Designing a nanobody against the Brachyspira Smr domain-containing protein

The target was the Smr domain-containing protein from Brachyspira, possibly just one domain of it: MNLFIDLHRKSAKEARRYFTSLLMMLCILKLLFGDNLSINIEIVFGRGLHSENKRPILKYVILRQAERYKYFGYKYKLNKKTANGSMIITF

The starting nanobody, numbered sequentially rather than by an antibody scheme, was: QLQLVESGGGLVQAGGSLRLSCTASGSVPQMGWFRQGPGKEREFVAYINLELGTTYYADSVKGRFTISRDNAKNTLYLQMNSLKSEDTAVYYCAAFVFRSGLKTVWGKGTRVTVSS

Predicted complex (target, then binder):
Amino acid sequence: MNLFIDLHRKSAKEARRYFTSLLMMLCILKLLFGDNLSINIEIVFGRGLHSENKRPILKYVILRQAERYKYFGYKYKLNKKTANGSMIITF
Amino acid sequence: QLQLVESGGGLVQAGGSLRLSCTASGSVPQMGWFRQGPGKEREFVAYINLELGTTYYADSVKGRFTISRDNAKNTLYLQMNSLKSEDTAVYYCAAFVFRSGLKTVWGKGTRVTVSS
């Protein structure tokens, strides 16, 4: 399973809810299909570099959720090719 | 505590259709259908995520079965078309609940028998 998901146009609240539900779905699908399912997902949230005095709220909200649920067994890392404006989730 | 009650099972001819229902005592956004045929282990049939609007199906039922939900009634459906004898099983409604990890809540099951 290879997915590209763009959250950068969502509010932080919408993006957090969507992303959390996605992580829960990945956990369920991995439970159901086990080693027969390979997951590779890119999640775009943006770098936040275009906002003066504004932190990259979406990036940090999504990173916090990814860390909170990492016990589901997926791995994640920031994507250097997008200057850390996205992450890669593998499961 | 969450409770799931299935209904709609019965005897049906091969090629026929049947709709199963599952009434839930609470709202759970991630649910599915499983089945257990004679002498077999319980197997996955269909999954729905109401928050993402996504569905997944076992290969054996793709194009024939449809999972859906009426949120106003807290009722999950499985529409089963073009039924085959290998679809004979006890069908279980399932809810996926995240607390201290993932927990699956099961209904009691409803029996479907597909005759030739």

All the structures and binding effects here were predicted, and none was measured.

Candidate 1. With arginine in place of Tyr47, the binder was predicted to hold the target far more loosely. The tyrosine had rested against target Met25 and Ile28, whereas the arginine variant found no reliable binding position. A charge was probably a poor match for those nonpolar side chains. The starting design remained the incumbent, our best so far.

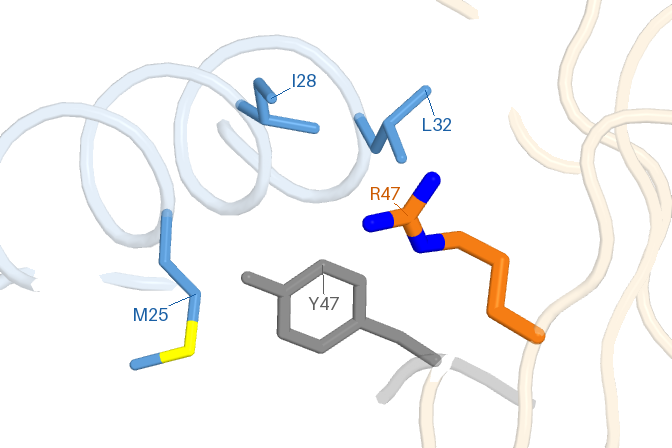
Arginine (orange) in place of binder Tyr47 (gray), with target Met25, Ile28 and Leu32 (blue). Dashes in these pictures mark polar contacts in a single prediction; a bond that most other predictions lack is treated as absent in the text.

Candidate 2. The variant with tryptophan in place of Tyr47 showed sharply reduced predicted binding. No convincing complex emerged, although the side chain was still aromatic. Perhaps the larger ring could not fit where tyrosine met target Met25 and Ile28.

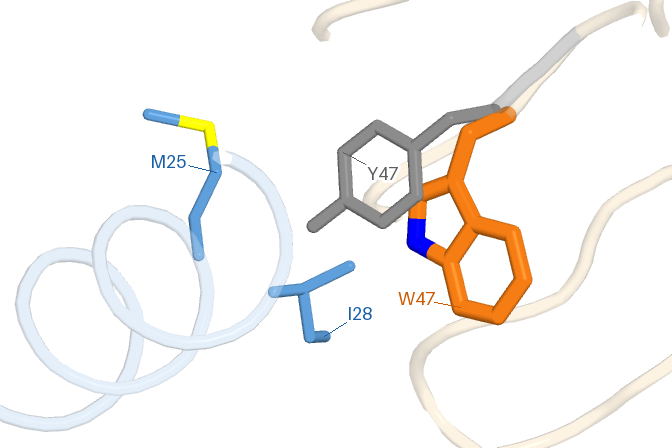
Tryptophan in place of Tyr47, overlaid on the earlier pose, with target Met25 and Ile28.

Candidate 3. Introduced into the incumbent, leucine in place of Gly101 produced a large loss in modelled binding. The glycine had only grazed target Tyr71, yet with leucine the binder's placement became uncertain. This loop may have needed glycine's small size or its backbone freedom.

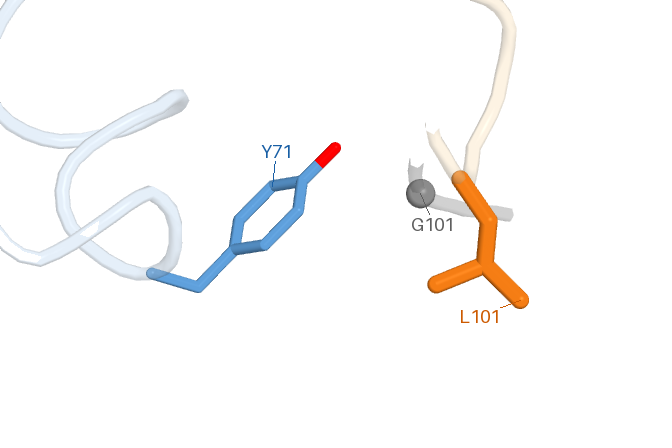
Leucine in place of Gly101, overlaid on the earlier pose, with target Tyr71.

Candidate 4. Isoleucine in place of Glu51 and glycine in place of Ser100 together produced tighter predicted binding than the incumbent. The glutamate had touched and hydrogen-bonded to target Ser21. Isoleucine gave up that bond but lay against both Ser21 and Arg17, possibly favoring the arginine's hydrocarbon stem. Binder position 100 made no lasting contact either way. Neither swap could be credited alone, and both were carried forward.

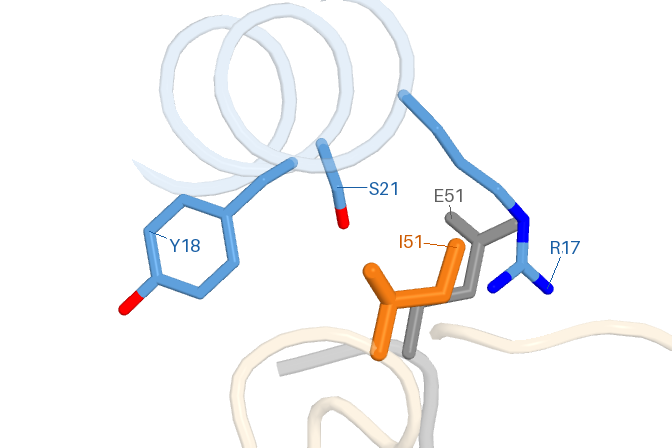
Isoleucine in place of Glu51, with target Arg17, Tyr18 and Ser21.

Candidate 5. For isoleucine in place of Thr54, the computed outcome was positive for binding. Threonine had scarcely reached target Met25, while isoleucine settled against it, and binder Gln30 gained a hydrogen bond to that methionine's backbone. A larger, nonpolar side chain plausibly covered the methionine better. This design became the incumbent.

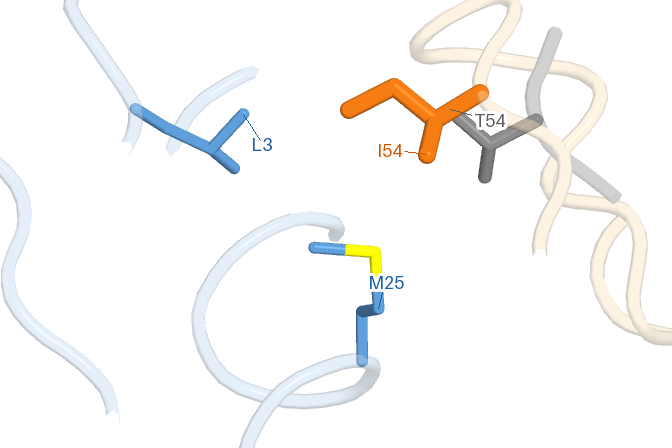
Isoleucine in place of Thr54, with target Leu3 and Met25.

Candidate 6. Arginine in place of Tyr47 came up again, and the predicted verdict was a badly impaired binder. Tyrosine's packing against target Met25 and Ile28 once more gave way to an uncertain complex. The swaps adopted since had apparently made a charge no more welcome.

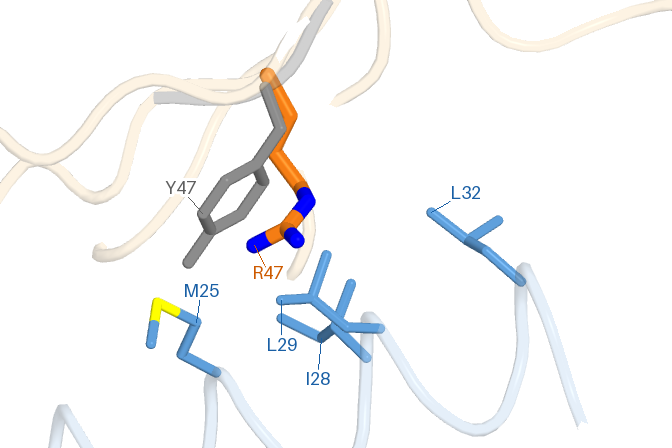
Arginine in place of Tyr47, overlaid on the earlier pose, with target Met25, Ile28, Leu29 and Leu32.

Candidate 7. With isoleucine in place of Leu52, the binder was expected to bind about as before. Leucine had touched target Tyr18, Ser21, Leu22 and Met25. Isoleucine lost Ser21, kept the rest and made a backbone hydrogen bond to Tyr18. Despite added contacts elsewhere, the two similar side chains seemed interchangeable, and leucine stayed.

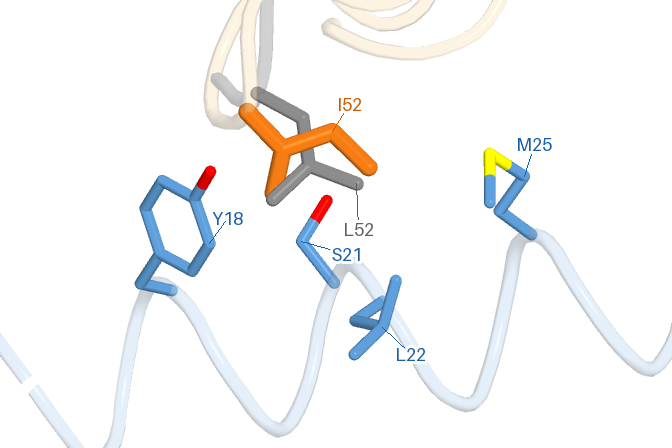
Isoleucine in place of Leu52, with target Tyr18, Ser21, Leu22 and Met25.

Candidate 8. The variant with valine in place of Thr104 showed essentially unchanged predicted binding. Neither residue engaged the target steadily, so trading a hydroxyl for a methyl presumably offered the interface nothing. The incumbent stood.

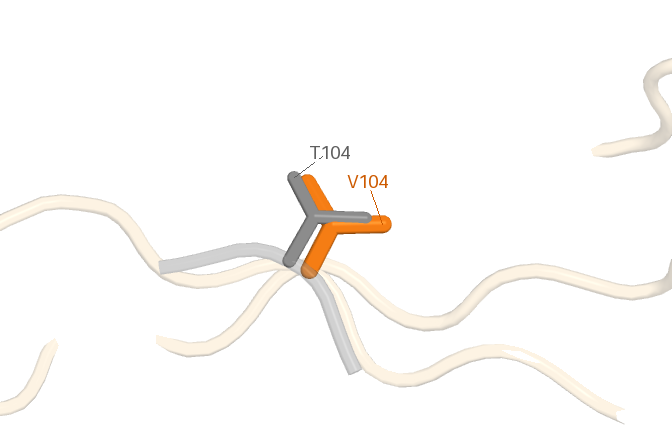
Valine in place of Thr104, with no target residue near enough to draw.

Candidate 9. Introduced together, valine in place of Leu52 and histidine in place of Phe96 produced a loss in computed binding. Valine kept target Tyr18, Ser21 and Leu22 but no longer reached Met25, and binder Gln30 lost its bond to the Met25 backbone. Histidine still touched target Ile28, though with a more polar ring than phenylalanine. Either swap could have been responsible, and both were dropped.

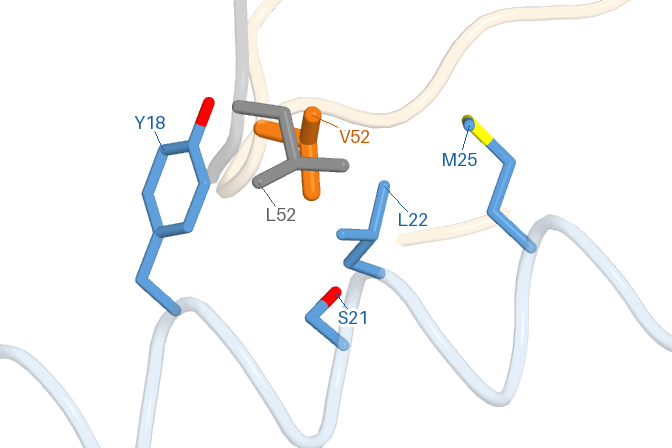
Valine in place of Leu52, with target Tyr18, Ser21, Leu22 and Met25.

Candidate 10. Asparagine in place of Gln30 gave predicted binding roughly equivalent to the incumbent's. The shorter amide retained target Ile28 but lost Met24 and the bond to the Met25 backbone. Binder Tyr47 and Tyr56 picked up target Leu29 and Leu37, respectively, which may have compensated. The swap was not kept.

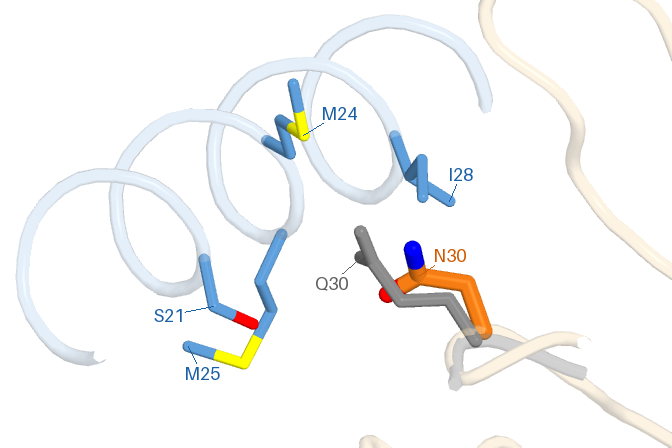
Asparagine in place of Gln30, with target Ser21, Met24, Met25 and Ile28.

Candidate 11. For glutamine in place of Asn49, the computed outcome was negative for binding. Asparagine had hydrogen-bonded to target Ser21. Glutamine leaned on target Met25 instead, and binder Gln30 lost its bond to that residue's backbone. The extra methylene probably carried the amide past its partner.

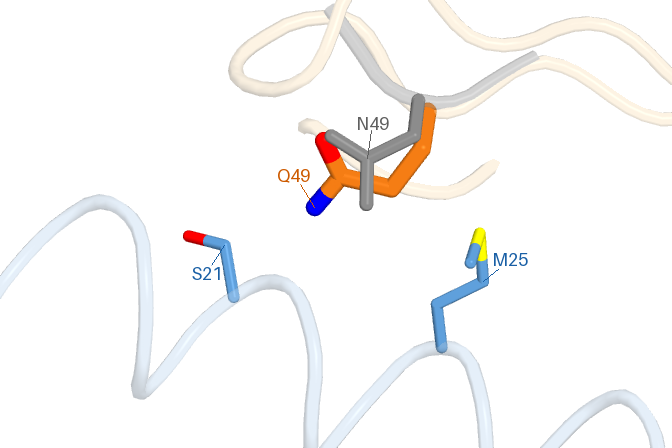
Glutamine in place of Asn49, with target Ser21 and Met25.

Candidate 12. On arginine in place of Lys103, the predicted verdict was a comparable binder. The swap preserved the positive charge, and neither side chain had a persistent partner on the target. Lysine stayed.

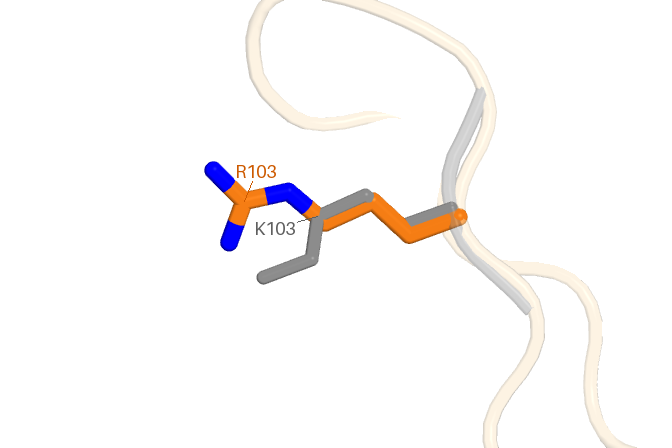
Arginine in place of Lys103, with no target residue near enough to draw.

Candidate 13. With lysine in place of Tyr47, the binder was predicted to bind much more loosely, and it had no dependable docking position. Like arginine, lysine put a charge where a ring had covered target Met25 and Ile28, which likely explained the shared result.

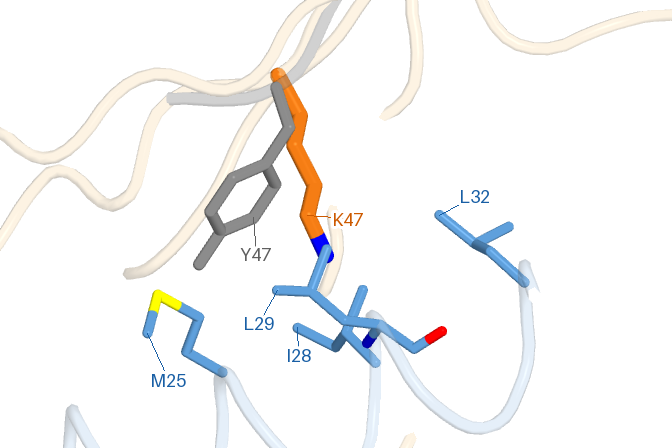
Lysine in place of Tyr47, overlaid on the earlier pose, with target Met25, Ile28, Leu29 and Leu32.

Candidate 14. The variant with aspartate in place of Pro29 showed much the same modelled binding. Neither residue stayed in contact with the target. Binder Gln30 lost its bond to the target Met25 backbone, suggesting that this bond was dispensable. The incumbent was retained.

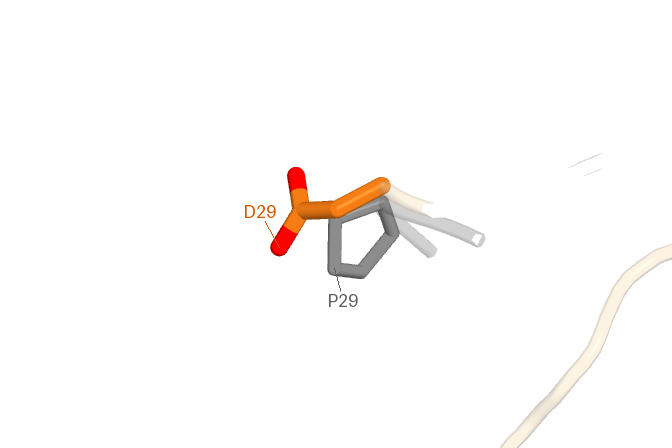
Aspartate in place of Pro29, with no target residue near enough to draw.

Candidate 15. Introduced into the incumbent, lysine in place of Leu52 produced a steep loss in predicted binding. Leucine had nestled among target Tyr18, Ser21, Leu22 and Met25, but the lysine variant could not be placed reliably. Burying a charge in that largely nonpolar patch was probably too costly.

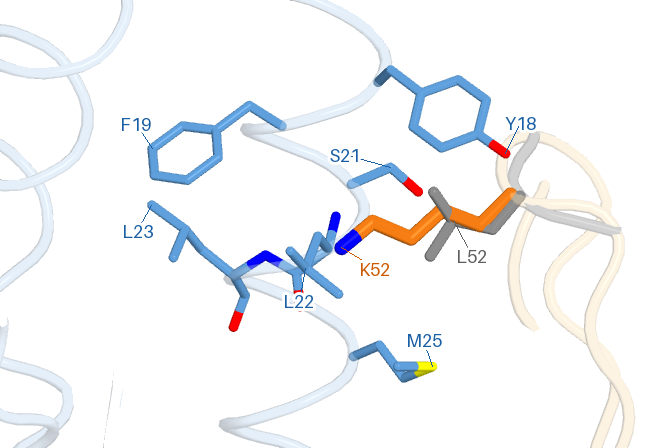
Lysine in place of Leu52, overlaid on the earlier pose, with target Tyr18, Phe19, Ser21, Leu22, Leu23 and Met25.

Candidate 16. Isoleucine in place of Phe96 produced computed binding on a par with the incumbent's. Both side chains touched target Ile28, while contacts elsewhere were both gained and lost. Nonpolar bulk seemed sufficient here without a ring, but phenylalanine stayed.

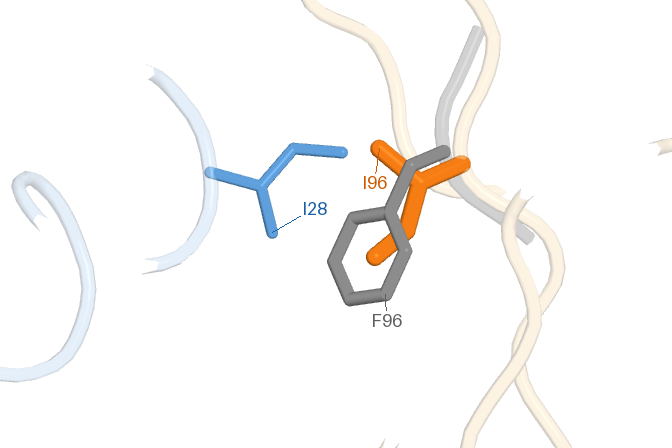
Isoleucine in place of Phe96, with target Ile28.

Candidate 17. For histidine in place of Gln30, the computed outcome was favorable for binding. Histidine kept target Met24 and Ile28, added Ser21 and gave up the bond to the Met25 backbone. Binder Tyr47 reached target Leu29, binder Ile54 reached target Leu3, and binder Asn49 bonded to the target Ser21 backbone, while binder Leu52 let go of Ser21 and Met25. The flat ring may have seated the binder better along the helix. This became the incumbent.

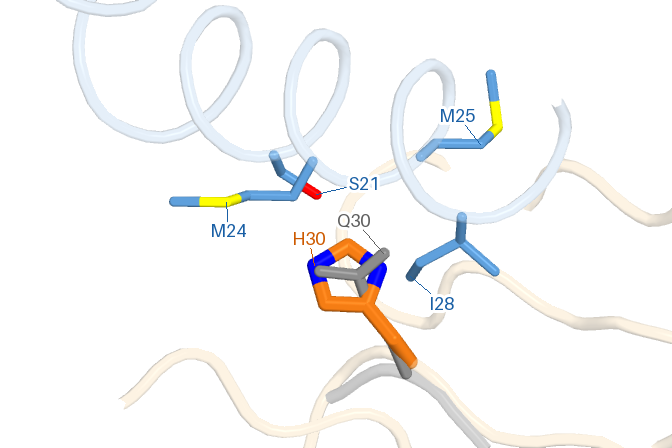
Histidine in place of Gln30, with target Ser21, Met24, Met25 and Ile28.

Candidate 18. On valine in place of Leu52, this time alone, the predicted verdict was an equivalent binder. Both residues touched target Tyr18 and Leu22, and leucine stayed. That cast suspicion on the histidine in candidate 9, though not conclusively, because leucine had still been reaching target Met25 back then.

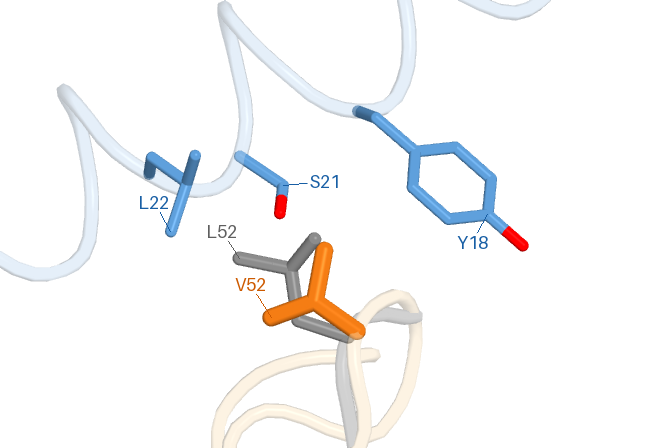
Valine in place of Leu52, with target Tyr18, Ser21 and Leu22.

Candidate 19. With proline in place of Phe96 and methionine in place of Leu102, the binder was expected to bind far more loosely. Phenylalanine had touched target Ile28, and leucine target Cys27, Ile28 and Leu31, but the variant gave no trustworthy complex. Proline may have distorted the backbone leading into the loop, though the two swaps were never separated.

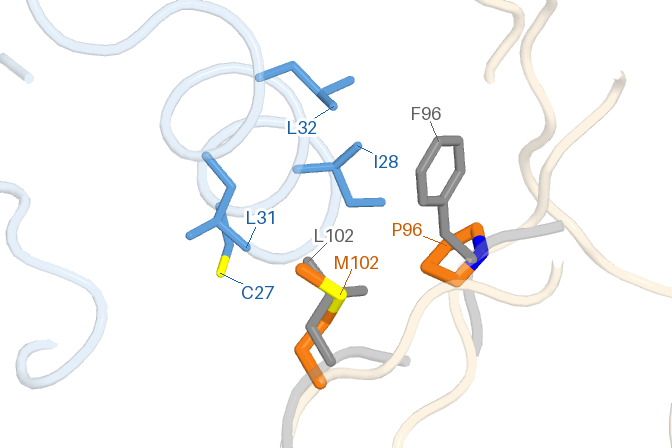
Methionine in place of Leu102 and proline in place of Phe96, overlaid on the earlier pose, with target Cys27, Ile28, Leu31 and Leu32.

The best design overall was candidate 17, with a confidently modelled interface and far better predicted binding than the start. It carried His30, Ile51, Ile54 and Gly100: QLQLVESGGGLVQAGGSLRLSCTASGSVPHMGWFRQGPGKEREFVAYINLILGITYYADSVKGRFTISRDNAKNTLYLQMNSLKSEDTAVYYCAAFVFRGGLKTVWGKGTRVTVSS

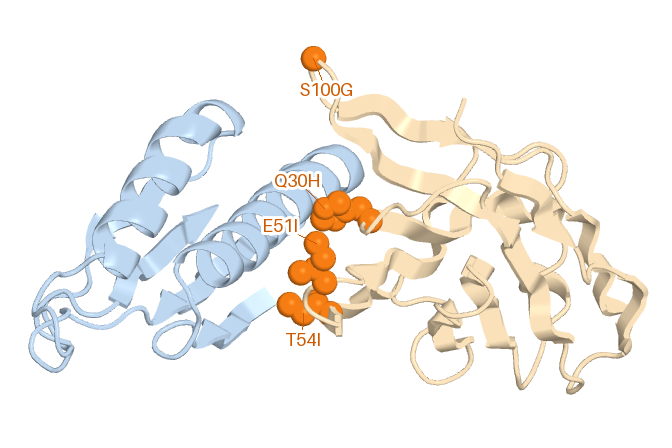
The final complex, with the target pale blue, the binder pale orange and the side chains that differ from the start as orange spheres.

So what did this target want? The predictions favored nonpolar cover for its helical face, especially Met25 and Ile28. Binder Tyr47 lay across both, while Phe96, Phe98 and Leu102 also gathered around target Ile28. Binder Phe34, Phe44 and Tyr56, never varied, covered the patch around target Leu29, Leu32 and Phe33. Target Ser21 offered a polar anchor, which asparagine at binder position 49 suited better than glutamine.

Elsewhere on the binder, the predictions favored histidine at 30, isoleucine at 54, and isoleucine at 51 paired with glycine at 100. They accepted leucine, isoleucine or, in the final design, valine at 52, and phenylalanine or isoleucine at 96. They disfavored positive charge at 47 or 52, tryptophan at 47, leucine at 101, and the double swaps containing histidine or proline at 96. Lone swaps away from the interface, at 29, 103 and 104, brought no predicted gain.